A tryptophan on a beta strand marked the site on our target, a ferroxidase from a bilaterian animal. The binder was a helical miniprotein of 93 residues.

The target sequence: MGGVFTGTAHCCVRCVRYHDPVVVDVTPREPLSPATYEAVCEETLESLCSALEELLETAASQPGVDVELSNGVLTVKLGEAGTYVINKQSPNQQIWLSSPVSGPKRYDFVDDGWVYRRDGLQLHELLSRELSQLLGTSVDLSSCSHTGS

The starting design: MISAEEIDDIIDDLMEGAWEAQKEIEKDVKSMSEEEIYEEFRAGEREFTERVARKHGLDAEELYRILDSAGLGELDREILLKTYFIALLAKKQ

Predicted starting complex, target first:
């Protein structure tokens, strides 16, 4: 899906021209309805929380290890390995990630999965890879909702 | 005049700035109170917001207006940045 434009494409020099741009979603496909976005986002975060709680259940008694989902923010604390924060971002209809390994990513909902436009990787794919490396074991998130498979 | 692609770049630059601010504060976080962490992060936010604005030929007020027009008002910006503040509090423990 292309975005919806109602203005001139850009201004390279601020003193040259002035427009009131309509923000269009040039990267993602057509915007979701707000209700659809809330549902897929909530389902994604809840299924990730459940999968990660199960994955880390034997480690949860260790200091600094915890998984919590509250108010659209999923926090995955891994002690000295760092903390993932994965949160809904309703204004952009995205999920935002702060990875202690690879830094910030922003995901758009495309074809029943969450994709970061700049690298083409899916959220669940990145998490599976990084968590597998951090934990020293294969991490399988394929049972989660909205994995794009 | 400001394209959706440039707005995306601004948001990505702000997220990178927040991550950099987080990494700097993390160095001393265990010796800081929660209030000190918050104030230091907010000071960092002001600094990287101004830096990102300059990169895009804006001042901070203009940057905030662009974010508002993209649906990222003050409350939404606080939500946008809490990712990094939460990570700081987790690291303090």
């Amino acid at each position: 899906m292309g975005g919806v434009f109602t203005g001139t494409a850009h201004c390279c020099v601020r003193c040259v021209r002035y427009h009131d741009p309509v923000v269009v979603d040039v990267t993602p496909r057509e915007p979701l309805s707000p209700a659809t976005y809330e549902a897929v986002c909530e389902e994604t975060l809840e299924s990730l929380c459940s999968a990660l709680e199960e994955l880390l259940e034997t480690a949860a008694s260790q200091p600094g290890v915890d998984v919590e989902l509250s108010n659209g923010v999923l926090t995955v604390k891994l002690g000295e390995a760092g903390t993932y924060v994965i949160n809904k971002q309703s204004p952009n209809q995205q999920i935002w990630l702060s990875s202690p390994v690879s830094g910030p990513k922003r995901y758009d909902f495309v074809d029943d999965g969450w994709v970061y436009r700049r690298d083409g990787l899916q959220l669940h794919e990145l998490l599976s890879r990084e968590l597998s490396q951090l934990l020293g074991t294969s991490v399988d998130l394929s049972s989660c909702s909205h994995t794009g498979s | 005049m400001i394209s959706a692609e440039e707005i995306d770049d601004i948001i990505d630059d702000l997220m990178e700035g927040a991550w950099e601010a987080q990494k700097e504060i993390e160095k001393d976080v265990k010796s800081m109170s929660e209030e000190e962490i918050y104030e230091e992060f907010r000071a960092g936010e002001r600094e990287f917001t101004e830096r990102v604005a300059r990169k895009h030929g804006l001042d901070a007020e203009e940057l905030y207006r662009i974010l508002d027009s993209a649906g990222l008002g003050e409350l939404d910006r606080e939500i946008l940045l809490k990712t990094y503040f939460i990570a700081l509090l987790a690291k303090k423990q």

That tryptophan was the target's Trp96. The binder's first helix lay against it, reaching the target's Pro104, Arg106, Arg117 and Arg118, while the fourth helix crossed the strands bearing the target's Val85, Asn87 and Ser98. Every structure and every effect on binding here was computed, and none was tested by experiment. Each candidate was made from, and compared with, the best design up to that point, the parent sequence.

We began with L58D, which was predicted to be neutral and was not kept. Neither leucine nor aspartate at this binder loop position made lasting contact with the target. The binder shifted on the site, but the new charge had no partner there.

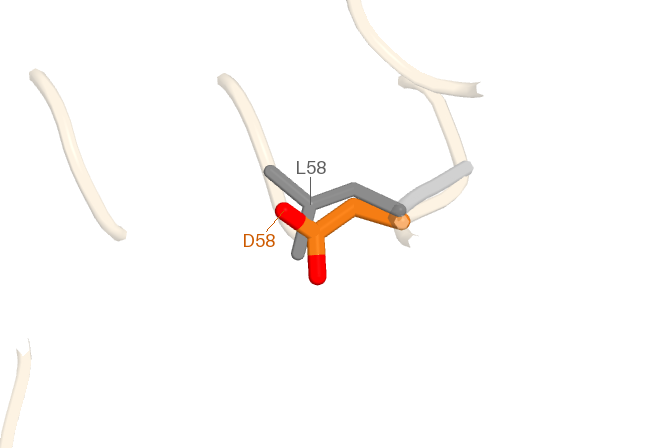
L58D, with no target residue near enough to draw; in the close-ups, the old side chain is gray, the new one orange and target residues blue. In every panel, a dashed line is a polar contact in that particular model; the text goes by what most predictions agree on, which may be fewer bonds.

E16M gave a better predicted binder and became the parent sequence. In the first helix, glutamate had only grazed the target's Pro104, whereas methionine settled against it. A flexible, nonpolar chain plausibly suited the proline ring better than a carboxylate did. The pose also moved, adding hydrogen bonds from the binder's Trp19 and Lys91 to the target backbone at Ser99 and Glu80, respectively, so the benefit may not have been purely local.

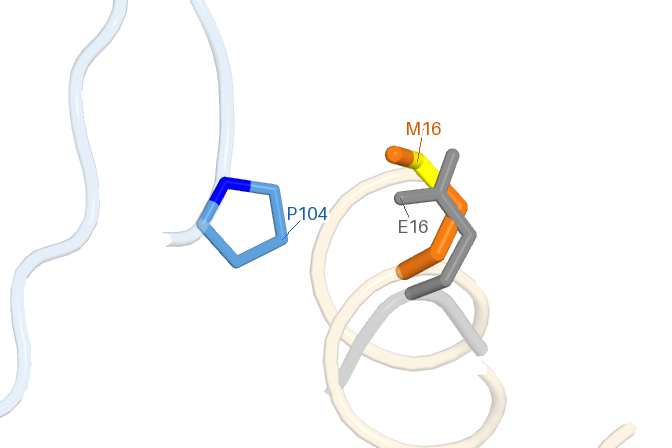
E16M beside the target's Pro104.

The pair D12Q/M16H was predicted to impair binding and was set aside. The binder's Asp12 had formed salt bridges with the target's Arg106 and Arg118. Glutamine instead hydrogen bonded to the backbone of Pro104 and rested against Arg118, while histidine at 16 hardly reached Pro104. The binder's Asp8 picked up a bridge to Arg118, but its Ala90 left the target's Thr83. Either substitution, or both, could have caused the decline.

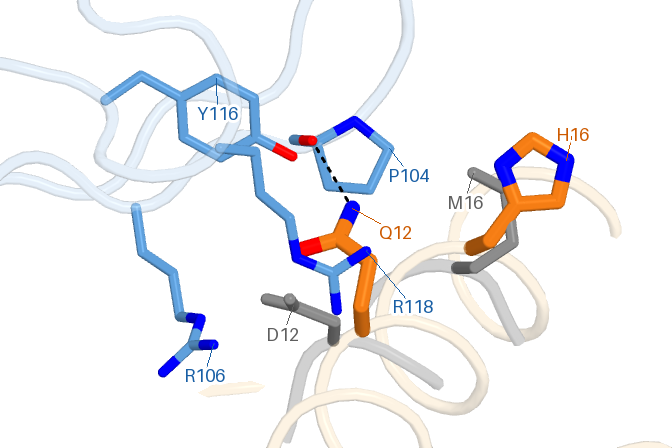
D12Q/M16H with the target's Pro104, Arg106, Tyr116 and Arg118.

With I11L, predicted affinity stayed about level, and the parent sequence stood. Leucine lay against the target's Trp96 and Arg106 just as isoleucine had, suggesting that either branched hydrocarbon could fill this spot in the first helix. As the pose adjusted, the binder's Ile86 met the target's Val85 and its Lys91 lost the hydrogen bond to the target's Glu80.

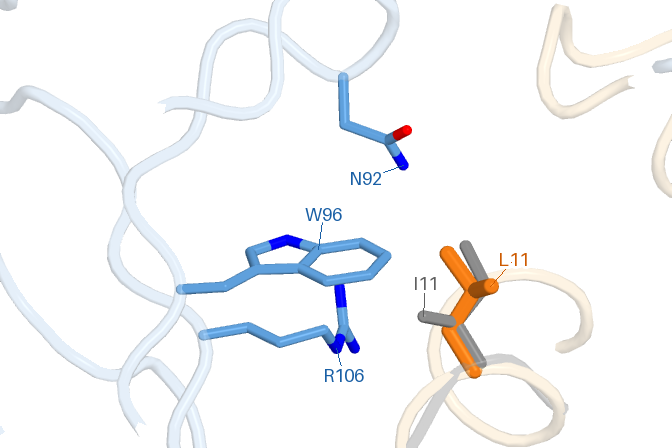
I11L with the target's Asn92, Trp96 and Arg106.

D8K made a far poorer predicted binder and was dropped. Aspartate at this first-helix position had formed salt bridges to the target's Arg106 and Arg117. Lysine preserved a backbone hydrogen bond with Arg106, but gave up both bridges and brought a positive charge close to Arg117. Trading attraction for repulsion most likely explained the cost.

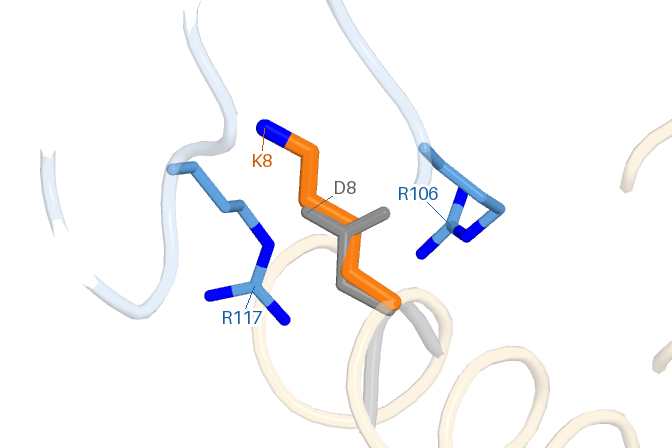
D8K with the target's Arg106 and Arg117.

In the fourth helix, T83S/Y84F was predicted to be neutral and was not carried forward. Serine kept the threonine's contact with the target's Val85 but not its hydrogen bond to Asn87, and phenylalanine only brushed the target's Ser98, where tyrosine had rested. The pose shifted, and the pair of trimmed side chains was apparently tolerated.

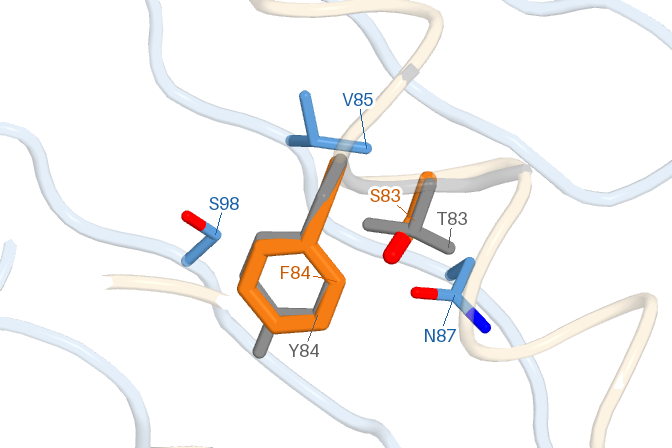
T83S/Y84F with the target's Val85, Asn87 and Ser98.

Predicted affinity was lower for G71D, so glycine stayed. This binder loop residue had been in faint contact with the target's Pro91; aspartate found no consistent partner, and the binder moved. So small a contact change did not explain the result. Glycine can adopt backbone angles that other residues find difficult, and the loop may have relied on that.

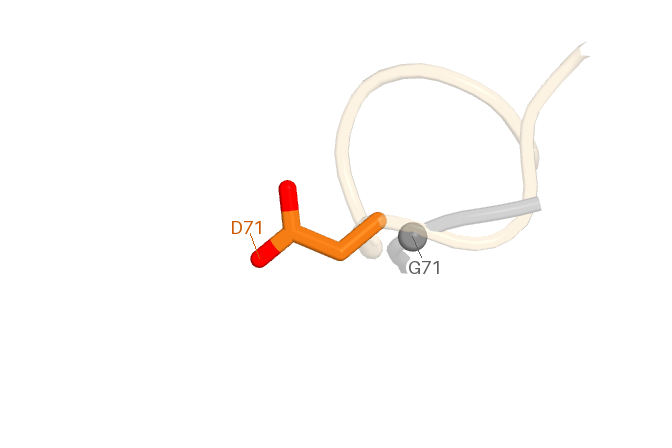
G71D, with no target residue close enough to be shown.

D12P was much less likely to bind, by the model, and was discarded. The complex could not be modelled with confidence, so no new contacts could be read. Proline removed the carboxylate that had bridged the target's Arg106 and Arg118. It also lacks the amide hydrogen that a helix needs, and may well have distorted the first helix.

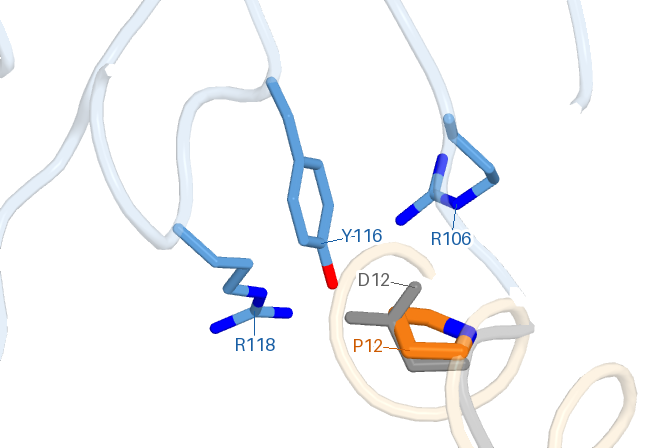
D12P, laid onto the parent sequence's pose, with the target's Arg106, Tyr116 and Arg118.

W19S was predicted to be deleterious, and the tryptophan was retained. From the first helix, it had covered the target's Gly103 and Pro104 and hydrogen bonded to the backbone of Ser99. Serine kept only the Pro104 contact, and the bond from the binder's Lys91 to the target's Glu80 disappeared too. This target loop seemed to favor a broad ring that could also reach its backbone.

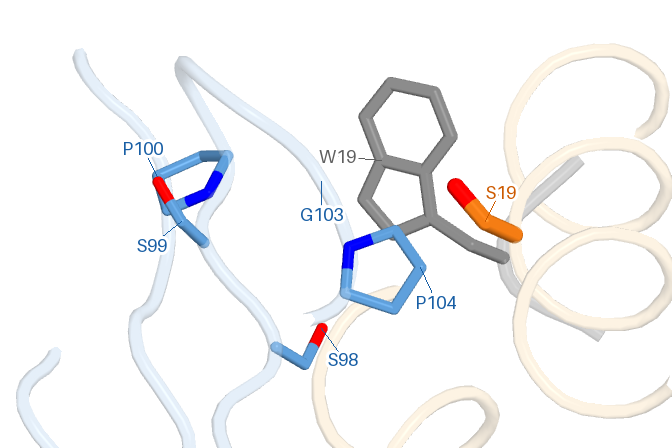
W19S with the target's Ser98, Ser99, Pro100, Gly103 and Pro104.

D9F yielded a poorer predicted binder and went no further. The first-helix aspartate had formed a salt bridge with the target's Arg118; phenylalanine leaned against that arginine and Tyr18 instead. The pose changed, and the binder's Lys91 again lost its hydrogen bond. Added contact was evidently not enough, perhaps because accommodating the bulky ring displaced the binder.

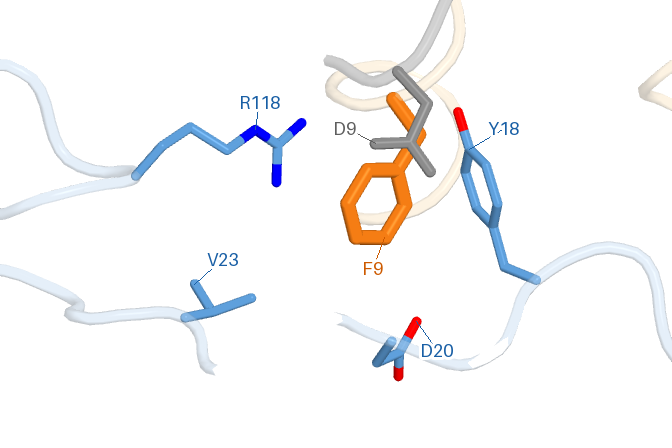
D9F with the target's Tyr18, Asp20, Val23 and Arg118.

D76T/I79W was predicted to improve binding greatly and became the parent sequence. Both positions lay in the fourth helix. Isoleucine at 79 had scarcely reached the target's Asn87 and Gln89, but tryptophan hydrogen bonded to Asn87 and lay against Trp96 and Ser98. At 76, aspartate's contact with the target's Pro91 gave way to a light touch of threonine on Trp96.

The binder resettled as well. Its Leu75 gained the target's Gln89 and Pro91, and its Trp19 gained Ser102, while its Leu80 left Trp96 and its Ala90 left the target's Thr83. An indole offers both a wide face and a hydrogen bond donor, a plausible match for this partly aromatic, partly polar patch. Neither substitution was tried alone, however, so the credit belonged to the pair.

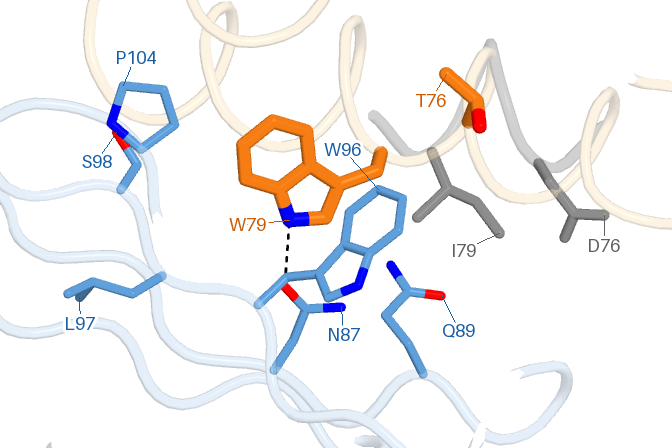
D76T/I79W with the target's Asn87, Gln89, Trp96, Leu97, Ser98 and Pro104.

I2V left predicted affinity essentially unchanged and was not adopted. In the binder's opening loop, neither side chain held a contact with the target, so removing one carbon had little to disturb.

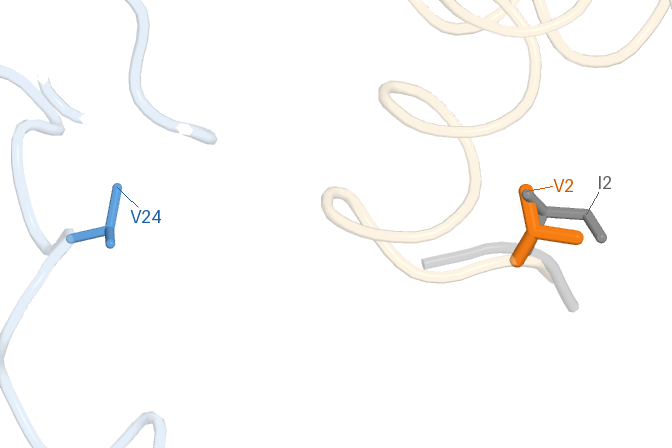
I2V near the target's Val24.

Predicted affinity was far lower with M15P, which was rejected. Methionine had stretched from the first helix across the target's Trp96, Pro104 and Arg106, and proline reached only Pro104. The pose shifted, and although the binder's Asp12 gained some packing with Arg118, its Leu75, Trp79 and Ala90 each lost a contact. Missing bulk and a strained helix probably both contributed, though this candidate could not separate them.

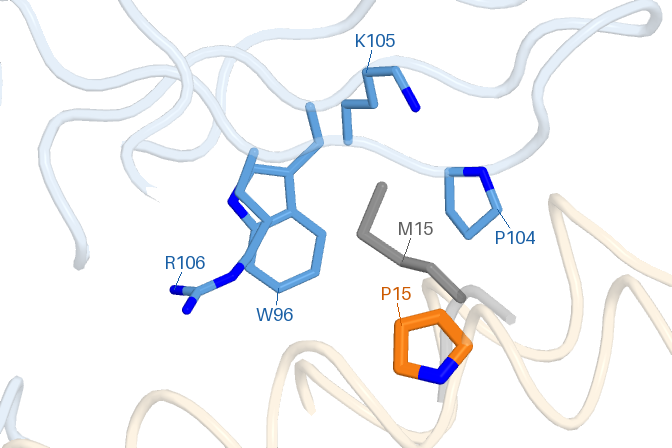
M15P with the target's Trp96, Pro104, Lys105 and Arg106.

A87V was predicted to be beneficial and became the parent sequence. Alanine in the fourth helix had fallen just short of firm contact with the target's Thr83, and valine sat against it. Its two additional methyl groups appeared to close a small gap above the strand, with no other contacts changing.

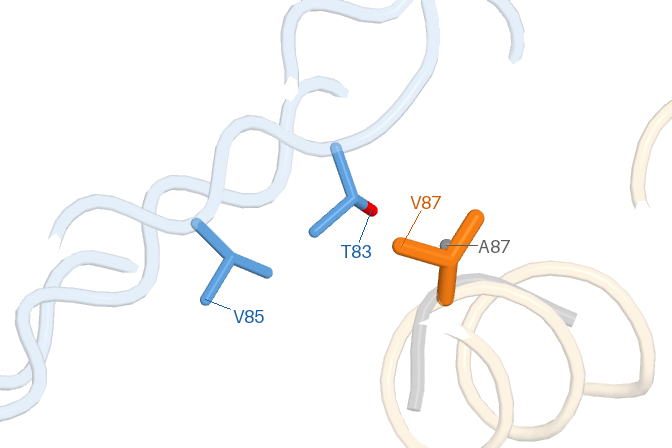
A87V with the target's Thr83 and Val85.

L75E was about as likely to bind as the parent sequence, by the model, and leucine remained. In the fourth helix, leucine had touched the target's Gln89, Pro91 and Trp96, whereas glutamate kept only Pro91. The lost contacts might have suggested a penalty, and they did not explain why none appeared.

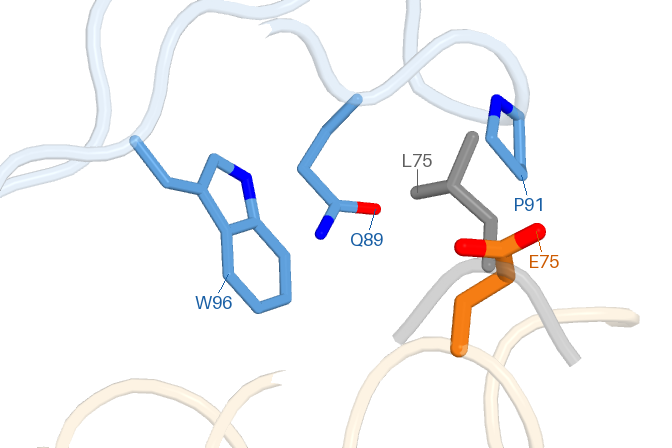
L75E with the target's Gln89, Pro91 and Trp96.

D9G/Y84Q was predicted to be neutral and was not kept. Glycine surrendered the salt bridge to the target's Arg118. The binder's Tyr84 had by now been hydrogen bonding to the target's Ser98 as well as resting on it, and glutamine made only glancing contact. Elsewhere, the binder's Trp19 left Ser102, but its Ile86 met Val85 and its Lys91 formed a salt bridge with the target's Glu80, which may have compensated. The result hinted that phenylalanine's trouble at 9 had involved more than the missing charge.

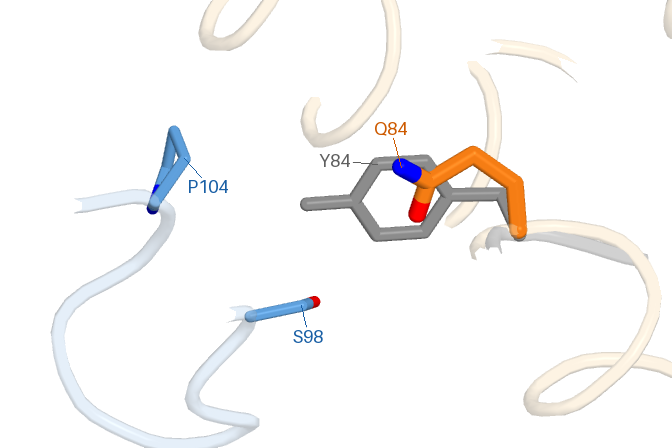
The Y84Q substitution with the target's Ser98 and Pro104.

For D12S, predicted affinity held roughly steady, and the parent sequence was unchanged. Serine replaced the salt bridges to the target's Arg106 and Arg118 with hydrogen bonds to both. The binder's Asp8 gained a bridge to Arg118 and its Lys91 one to the target's Glu80, while its Leu72 left Asn92. A charge at 12 therefore seemed dispensable when a small polar group still engaged both arginines, which suggested that proline had done more than remove it.

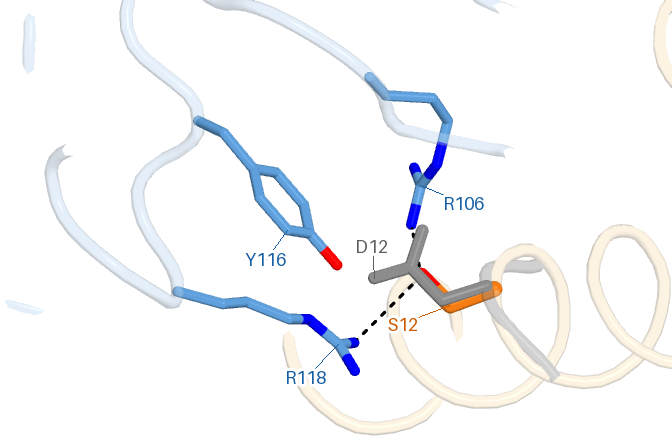
D12S with the target's Arg106, Tyr116 and Arg118.

E5D was predicted to be neutral and was left behind. Near the start of the first helix, glutamate had skimmed the target's Arg117, and aspartate skimmed both Arg117 and Arg118 in a shifted pose. The charge was conserved, and neither side chain formed a salt bridge.

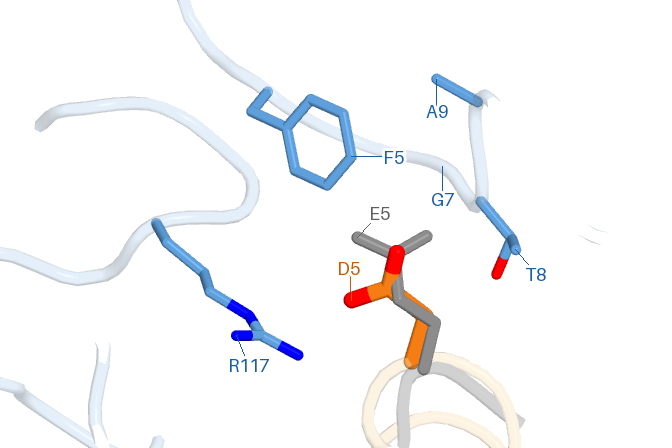
E5D with the target's Phe5, Thr8, Ala9 and Arg117.

The best design overall carried E16M/D76T/I79W/A87V. It was a far better predicted binder than the starting design, and its interface was modelled with confidence.

Its sequence: MISAEEIDDIIDDLMMGAWEAQKEIEKDVKSMSEEEIYEEFRAGEREFTERVARKHGLDAEELYRILDSAGLGELTREWLLKTYFIVLLAKKQ

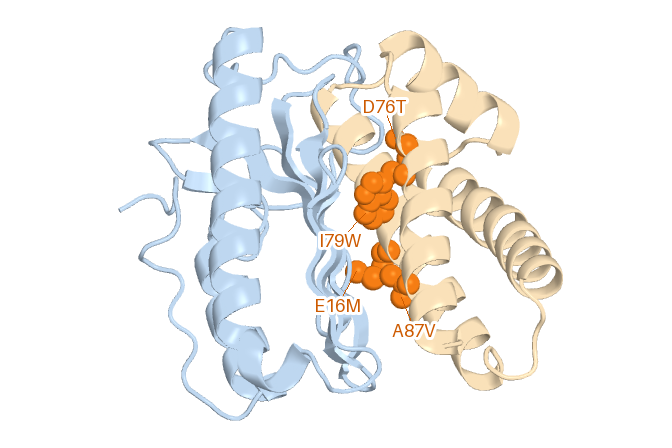
The whole final complex, with the target pale blue, the binder pale orange and the side chains that differ from the start as orange spheres.

What, then, did this target want? The predictions favored nonpolar cover for its Trp96 and Pro104: isoleucine or leucine at binder position 11, methionines at 15 and 16, and a tryptophan at 19 that also bonded to the loop backbone. From the fourth helix, they favored tryptophan at 79, together with threonine at 76, to engage the target's Trp96 and Asn87, and valine at 87 to meet the target's Thr83. Facing the arginines, they favored an acid at binder position 8 and either aspartate or serine at 12.

Binder positions 2, 5, 58 and 75 tolerated the substitutions tried, as did 83 and 84 in paired changes. The things to avoid, by the model, were a positive charge at 8, proline within the first helix, a bulky ring at 9, a small side chain at 19, and aspartate in place of the loop glycine at 71.